Editing a minibinder against an actinomycete AAA family ATPase

The target was an AAA family ATPase from Actinomycetes, or possibly one domain of it: MARCVLMCGLAGAGKSTVARALEADGWLRLSIDVDAWEQGYRQHPLPGDVRDRVVDAHRDRLVVALSREADAVVDYSFWSRAMRDEFRRLAASAGARVTVAFLDVPLATLRDRLDVRATGAPAPDAIDVPAALLDTYAAGFERPASDETDVITAPDAGDMLAALRR

The starting binder had 69 residues in three helices: MSRNRELRRRMDEEARKNGYKDLHDFMTDYAARLERGASGDSEEDRRANRLFELLASRYKDYFFELLFR

Modelled complex:
């Protein structure tokens, strides 16, 4: 039975660190930023039609991979319950076991990480959210609820990887 | 996907009402204002902030998906 991990967390939480480690373990990694970069987009935010085409292609690739018993990680923020539920249904339809990997990092820590990244070179999965937008996103973030029984919560990428690899 | 295309069309209209070519033009301008540390003191900054708040309140789910992935 294939595994499907949905990353979950705010910008700067370490989602891509976890996703890259799983990719190094042989998992299919689906990342909007990586695929947009490979198509030549260097600008964020992405045009909405580009973002939607990438996500549509990811839905198809996910179903194919899971149906072939390949493990996959969907490296999105999954800030909304609706999108977590959509991808849960999609992965379950392909016969996969779903885990939501929630990186629960204090907002102050996220802000510090984003300030440091703002001084670095551009990279496909680098965080480019200004600190002023982080508060708005955090206020709208729909934390995994108690009835979401497939959630692993960890405070950082190392603890998350240890939990996912058990 | 026709729902997301309709949402983009509506947000494009809001952007055009505020002097932008489309939603993406607004989002690019807003990101640049934040990078320069715009304080919201100018009429242009206040207009941009009001448009951002309108989009965030009316189209939250999809608008945030475009911003934060």
């Amino acid at each position: 039975m294939a595994r499907c991990v949905l990353m979950c967390g705010l910008a700067g939480a370490g989602k891509s660190t976890v996703a890259r480690a799983l990719e190094a373990d042989g998992w299919l990694r689906l990342s909007i930023d990586v695929d947009a970069w490979e198509q030549g987009y260097r600008q964020h935010p992405l045009p909405g039609d580009v973002r939607d085409r990438v996500v549509d292609a990811h839905r198809d690739r996910l179903v194919v991979a899971l149906s072939r018993e390949a493990d996959a990680v969907v490296d999105y923020s999954f800030w909304s319950r609706a999108m977590r539920d959509e991808f849960r249904r999609l992965a379950a339809s392909a016969g996969a076991r779903v885990t939501v990997a929630f990186l629960d990092v204090p907002l102050a820590t996220l802000r510090d990480r984003l300030d440091v990244r703002a001084t670095g070179a551009p990279a496909p999965d680098a965080i480019d959210v200004p600190a002023a937008l982080l508060d708005t996103y955090a206020a709208g973030f729909e934390r995994p609820a108690s009835d979401e029984t497939d959630v692993i919560t960890a405070p950082d990428a190392g603890d998350m990887l240890a939990a996912l690899r058990r | 996907m026709s729902r997301n295309r309709e949402l983009r069309r509506r947000m494009d209209e809001e952007a055009r009402k505020n002097g932008y070519k489309d939603l993406h033009d607004f989002m690019t301008d807003y990101a640049a204002r934040l990078e320069r540390g715009a304080s919201g003191d100018s009429e242009e900054d206040r207009r941009a902030n009001r448009l951002f708040e309108l989009l965030a309140s009316r189209y939250k789910d999809y608008f945030f998906e475009l911003l934060f992935r």

The site included a charged helical stretch of the target around R51 and D52, loops bearing P45, S77 and W79, and a largely hydrophobic patch from V129 to Y137. Binding was evaluated in silico, so all structures and outcomes were computational predictions rather than measurements. In each trial, a script edited the running best.

Trial 1, F68→W, ranked worse than the start. In the binder's terminal loop, F68 had rested against target V129, L133 and Y137. Tryptophan reached L10 and A11 but left L133, suggesting that the larger ring sat less well in this patch.

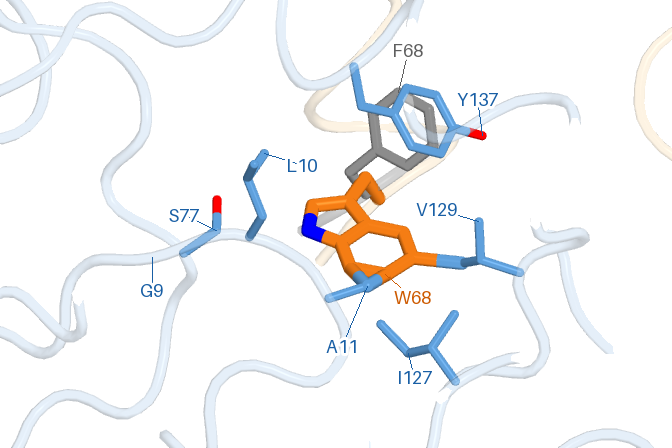
F68→W near target L10, A11, V129 and Y137, with the old side chain gray, the new one orange and target residues blue. Only one of the repeated predictions is pictured each time, with dashes for its possible hydrogen bonds; the description keeps to bonds found in a majority of the models.

In trial 2, R8→E + R69→A, predicted binding was far weaker. On binder helix 1, R8 had formed a salt bridge with target D52. Glutamate lost it and put a negative charge near an acidic surface. At the binder's tip, alanine kept a backbone hydrogen bond to target S77 but gave up arginine's bonds to D33 and H44. Either edit could have been responsible.

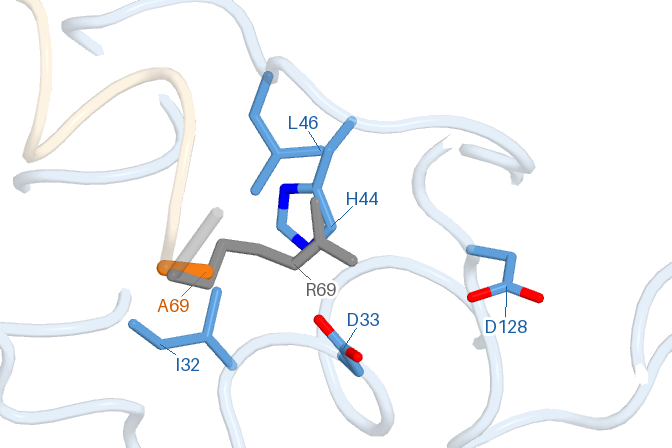
R69→A with target I32, D33 and H44.

Trial 3, A31→V + D61→E, outperformed the start in silico and became the running best. On helix 2, A31 had only grazed target H44 and P45, whereas valine packed against P130. On helix 3, D61 had lain against target W79, close to the like charge of E142. The longer glutamate just brushed W79 and A82. Added packing or eased repulsion may have helped, but the two were not separated.

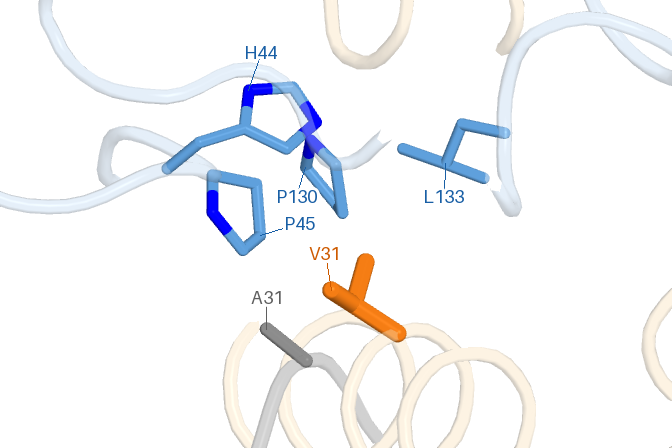
A31→V with target H44, P45, P130 and L133.

Trial 4, L67→E + F68→Y, scored far below the running best. Binder L67, at the end of helix 3, had made a backbone hydrogen bond to target H44, while F68 lay against Y137. The variant could not be placed reliably, so its contacts were unknown. A charge and a hydroxyl may have been unwelcome in these greasy surroundings.

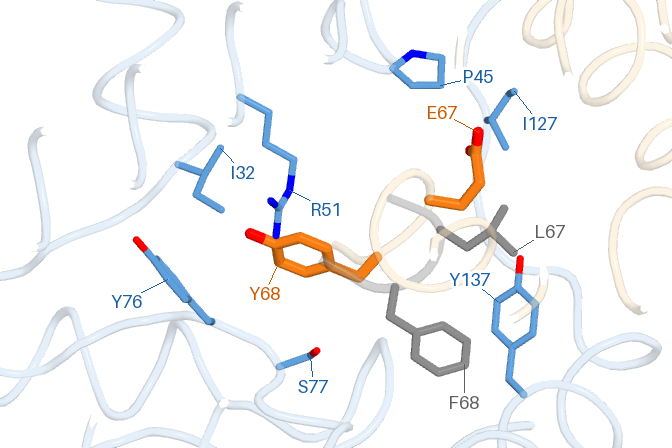
L67→E + F68→Y with target P45, R51 and Y137.

Trial 5, L67→E + R69→S, also ranked far worse, and its position on the target was again uncertain. Serine was probably too short to reproduce R69's bonds to target D33 and H44. The shared glutamate at binder position 67 was a natural suspect, though it was never tried alone.

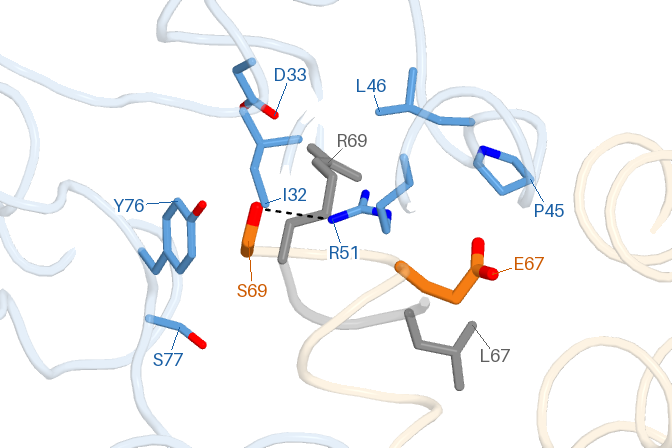
L67→E + R69→S with target I32, D33, P45 and S77.

With L34→V + F64→M in trial 6, predicted binding was weaker. Valine on helix 2 still met target A132 and L133, and methionine on helix 3 still met W79. The unchanged partners left the drop unexplained, although a shorter side chain and the loss of a flat ring could each have loosened the fit.

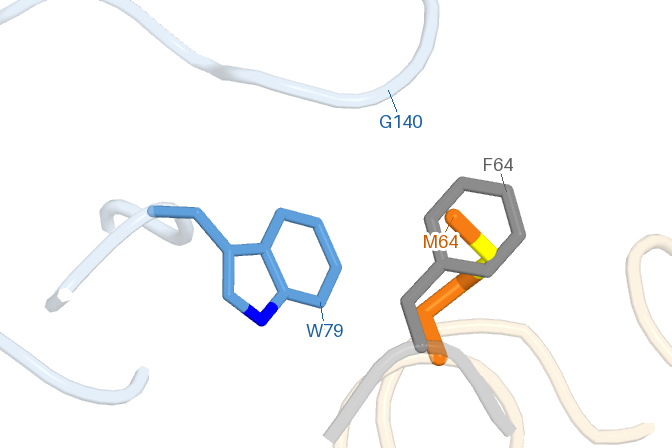
F64→M with target W79 and G140.

Trial 7, E61→Q, underperformed in silico. Like glutamate, glutamine only skimmed target W79 and A82, and it also came near E142. Elsewhere, binder L66 lost its packing against target R51. The local contacts gave no clear reason to prefer the charged form.

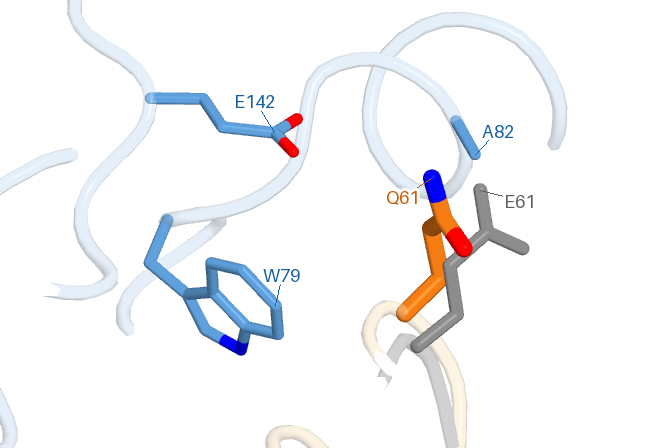
E61→Q with target W79, A82 and E142.

Trial 8, L67→T + F68→L, was expected to reduce affinity sharply. Threonine kept the backbone bond to target H44 and added a hydrogen bond to Y137, while leucine touched both Y137 and W79. The new contacts evidently did not make up for replacing the binder's original leucine and aromatic ring.

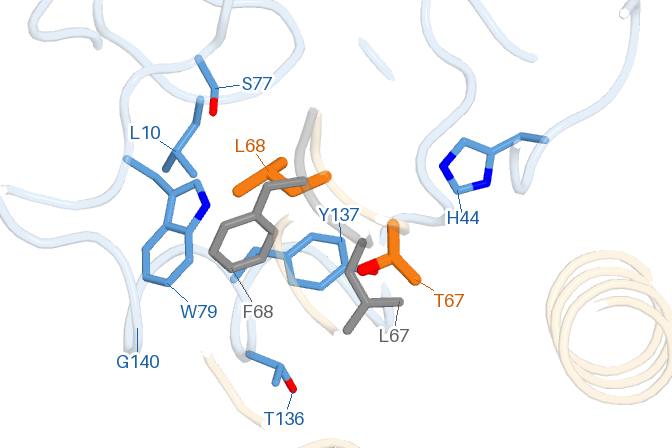
L67→T + F68→L with target H44, W79 and Y137.

Trial 9, E65→D, scored above the running best and was carried forward. On helix 3, glutamate had packed against target R51 and formed a salt bridge with it. Aspartate kept both interactions and gained a hydrogen bond to W79. The shorter side chain seemed to hold its carboxylate where it could serve both target residues.

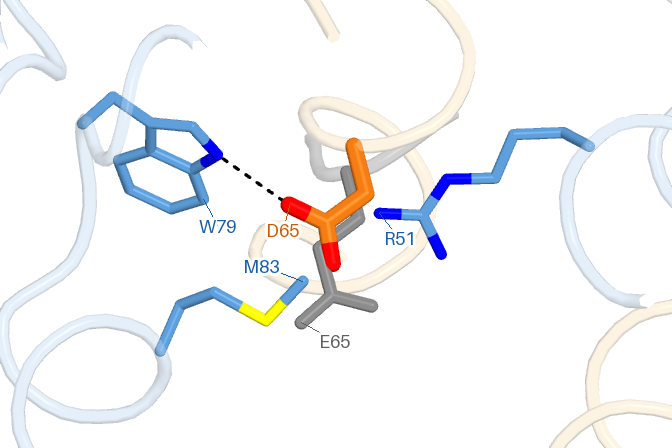
E65→D with target R51, W79 and M83.

Trial 10, T28→V + S42→T + R69→P, ranked better, and all three edits were kept. Binder position 28, on helix 2, stayed in light contact with target P45 and now grazed Q43, while loop position 42 had no lasting contact either way. Proline gave up arginine's bonds to target D33, H44 and I127, but kept the packing on I32 and a backbone bond to S77. Binder F68 also gained a backbone bond to S77.

Proline's rigid ring may have steadied the tail, although no edit was isolated. The D33 salt bridge was dispensable in this design, so its loss was not a sufficient explanation for trials 2 and 5.

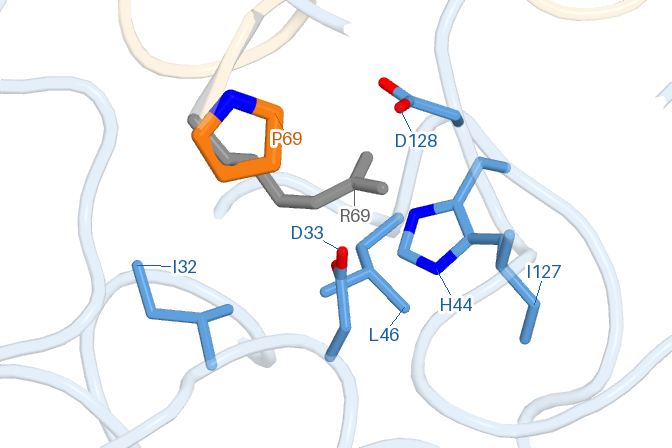
R69→P with target I32, D33, H44 and I127.

In trial 11, R8→G + F64→Y + D65→N, predicted binding weakened. Glycine lost R8's contacts with target G48, D49 and D52, and may have destabilized helix 1. Tyrosine stayed on W79 and G140 but left T136. Asparagine kept the W79 hydrogen bond but could not form a salt bridge with R51. Each edit had a plausible cost, and their shares were unknown.

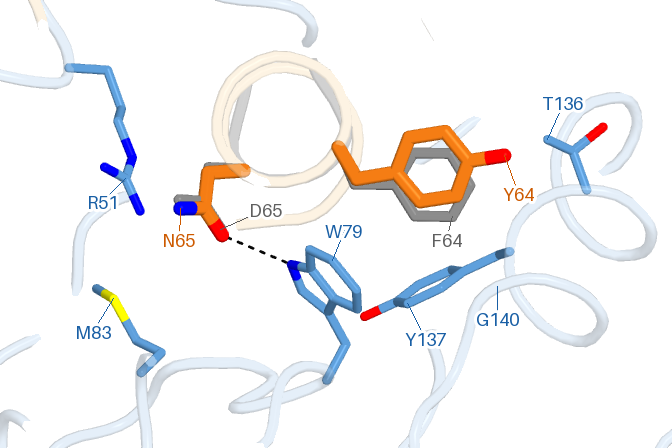
F64→Y + D65→N with target R51, W79, T136 and G140.

Trial 12 repeated E61→Q on the newer running best, and it again scored below glutamate. Glutamine kept the packing on target W79 and even added a hydrogen bond to S80. The preference thus held in two backgrounds, though the contacts did not explain it.

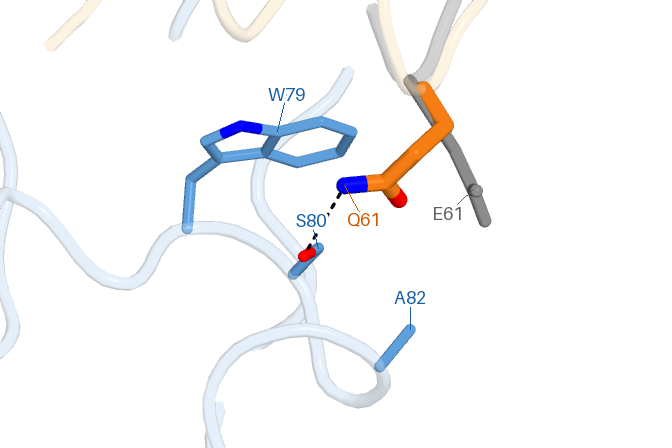
E61→Q with target W79, S80 and A82.

Trial 13, V28→T + L67→F, underperformed by a wide margin in silico. Threonine, a return to the starting residue, still brushed target P45. Leucine had lightly touched P45 and V129, whereas phenylalanine grazed Y137. Farther away, binder N4 lost target D52 and binder V31 lost P45. The bulkier ring may have shifted the whole binder, though the reversion could also have contributed.

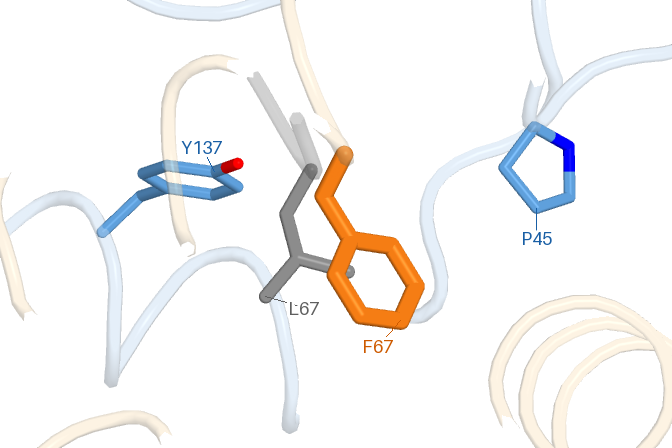
L67→F with target P45 and Y137.

Trial 14, E6→R, ranked about level with the running best and was not kept. Neither side chain at this helix 1 position made steady contact with the target, which probably explained why reversing the charge mattered so little.

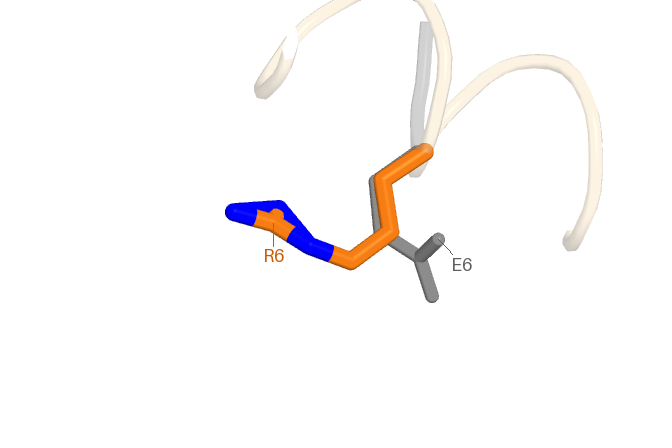
E6→R, with no target residue close enough to draw.

Trial 15, R9→A + E13→A, left predicted binding essentially unchanged and was set aside. These helix 1 positions lay outside the interface before and after, so alanine removed no steady interaction with the target.

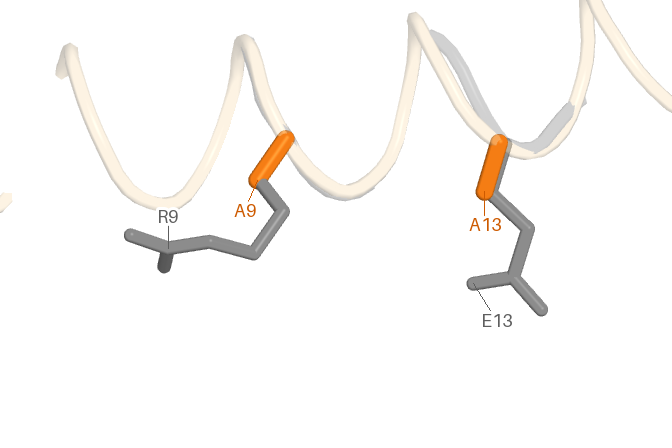
R9→A + E13→A, with no target residue near enough to show.

Trial 16, A38→E, scored much the same as the running best, which stayed in place. In this binder loop, neither alanine nor glutamate engaged the target consistently.

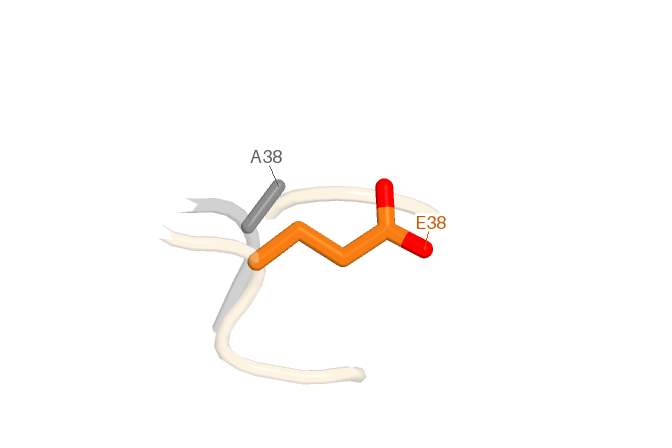
A38→E, with no target residue within drawing range.

The best design overall came from trial 10 and carried T28→V + A31→V + S42→T + D61→E + E65→D + R69→P. It ranked far better than the start, with a confidently predicted interface: MSRNRELRRRMDEEARKNGYKDLHDFMVDYVARLERGASGDTEEDRRANRLFELLASRYKEYFFDLLFP

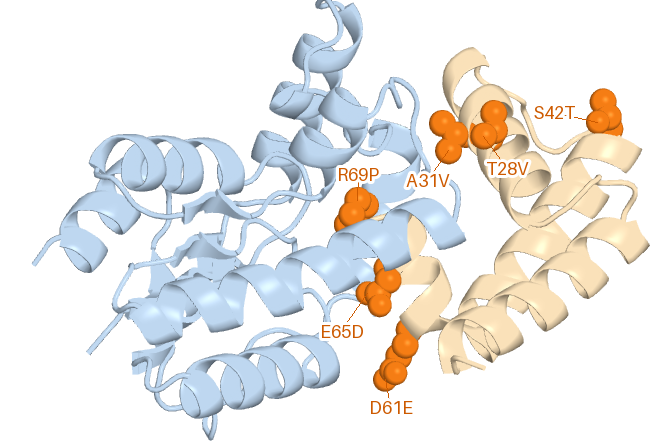
The whole final complex, with the target pale blue, the binder pale orange and side chains that differ from the start as orange spheres.

Taken together, the predictions favored a binder that met the target's charged stretch with complementary side chains. Binder R8 paired with target D52, supported by hydrogen bonds from N4 and Y62, and a short acid at position 65 linked target R51 and W79. Glutamate was preferred to glutamine at 61, while binder K60 reached target G140 and E142.

The rest of the modelled interface was mainly hydrophobic. Binder M27 and V31 covered target P45, L34 and F52 met L133, F64 lay on W79, and F68 fitted against V129, L133 and Y137. The tail, ending in proline, bonded to target S77 through its backbone.

The predictions argued against replacing binder L67 or F68, since every variant that did so ranked lower, whether the replacement was larger, smaller or more polar. Variants that replaced R8 or F64 also fell, though those positions, like 67, were only changed alongside others. Edits at 6, 9, 13 and 38 made little difference, and an extra hydrogen bond did not guarantee a gain. What the predictions favored was matched charge at target R51 and D52, with closely fitting hydrophobic side chains around the end of helix 3.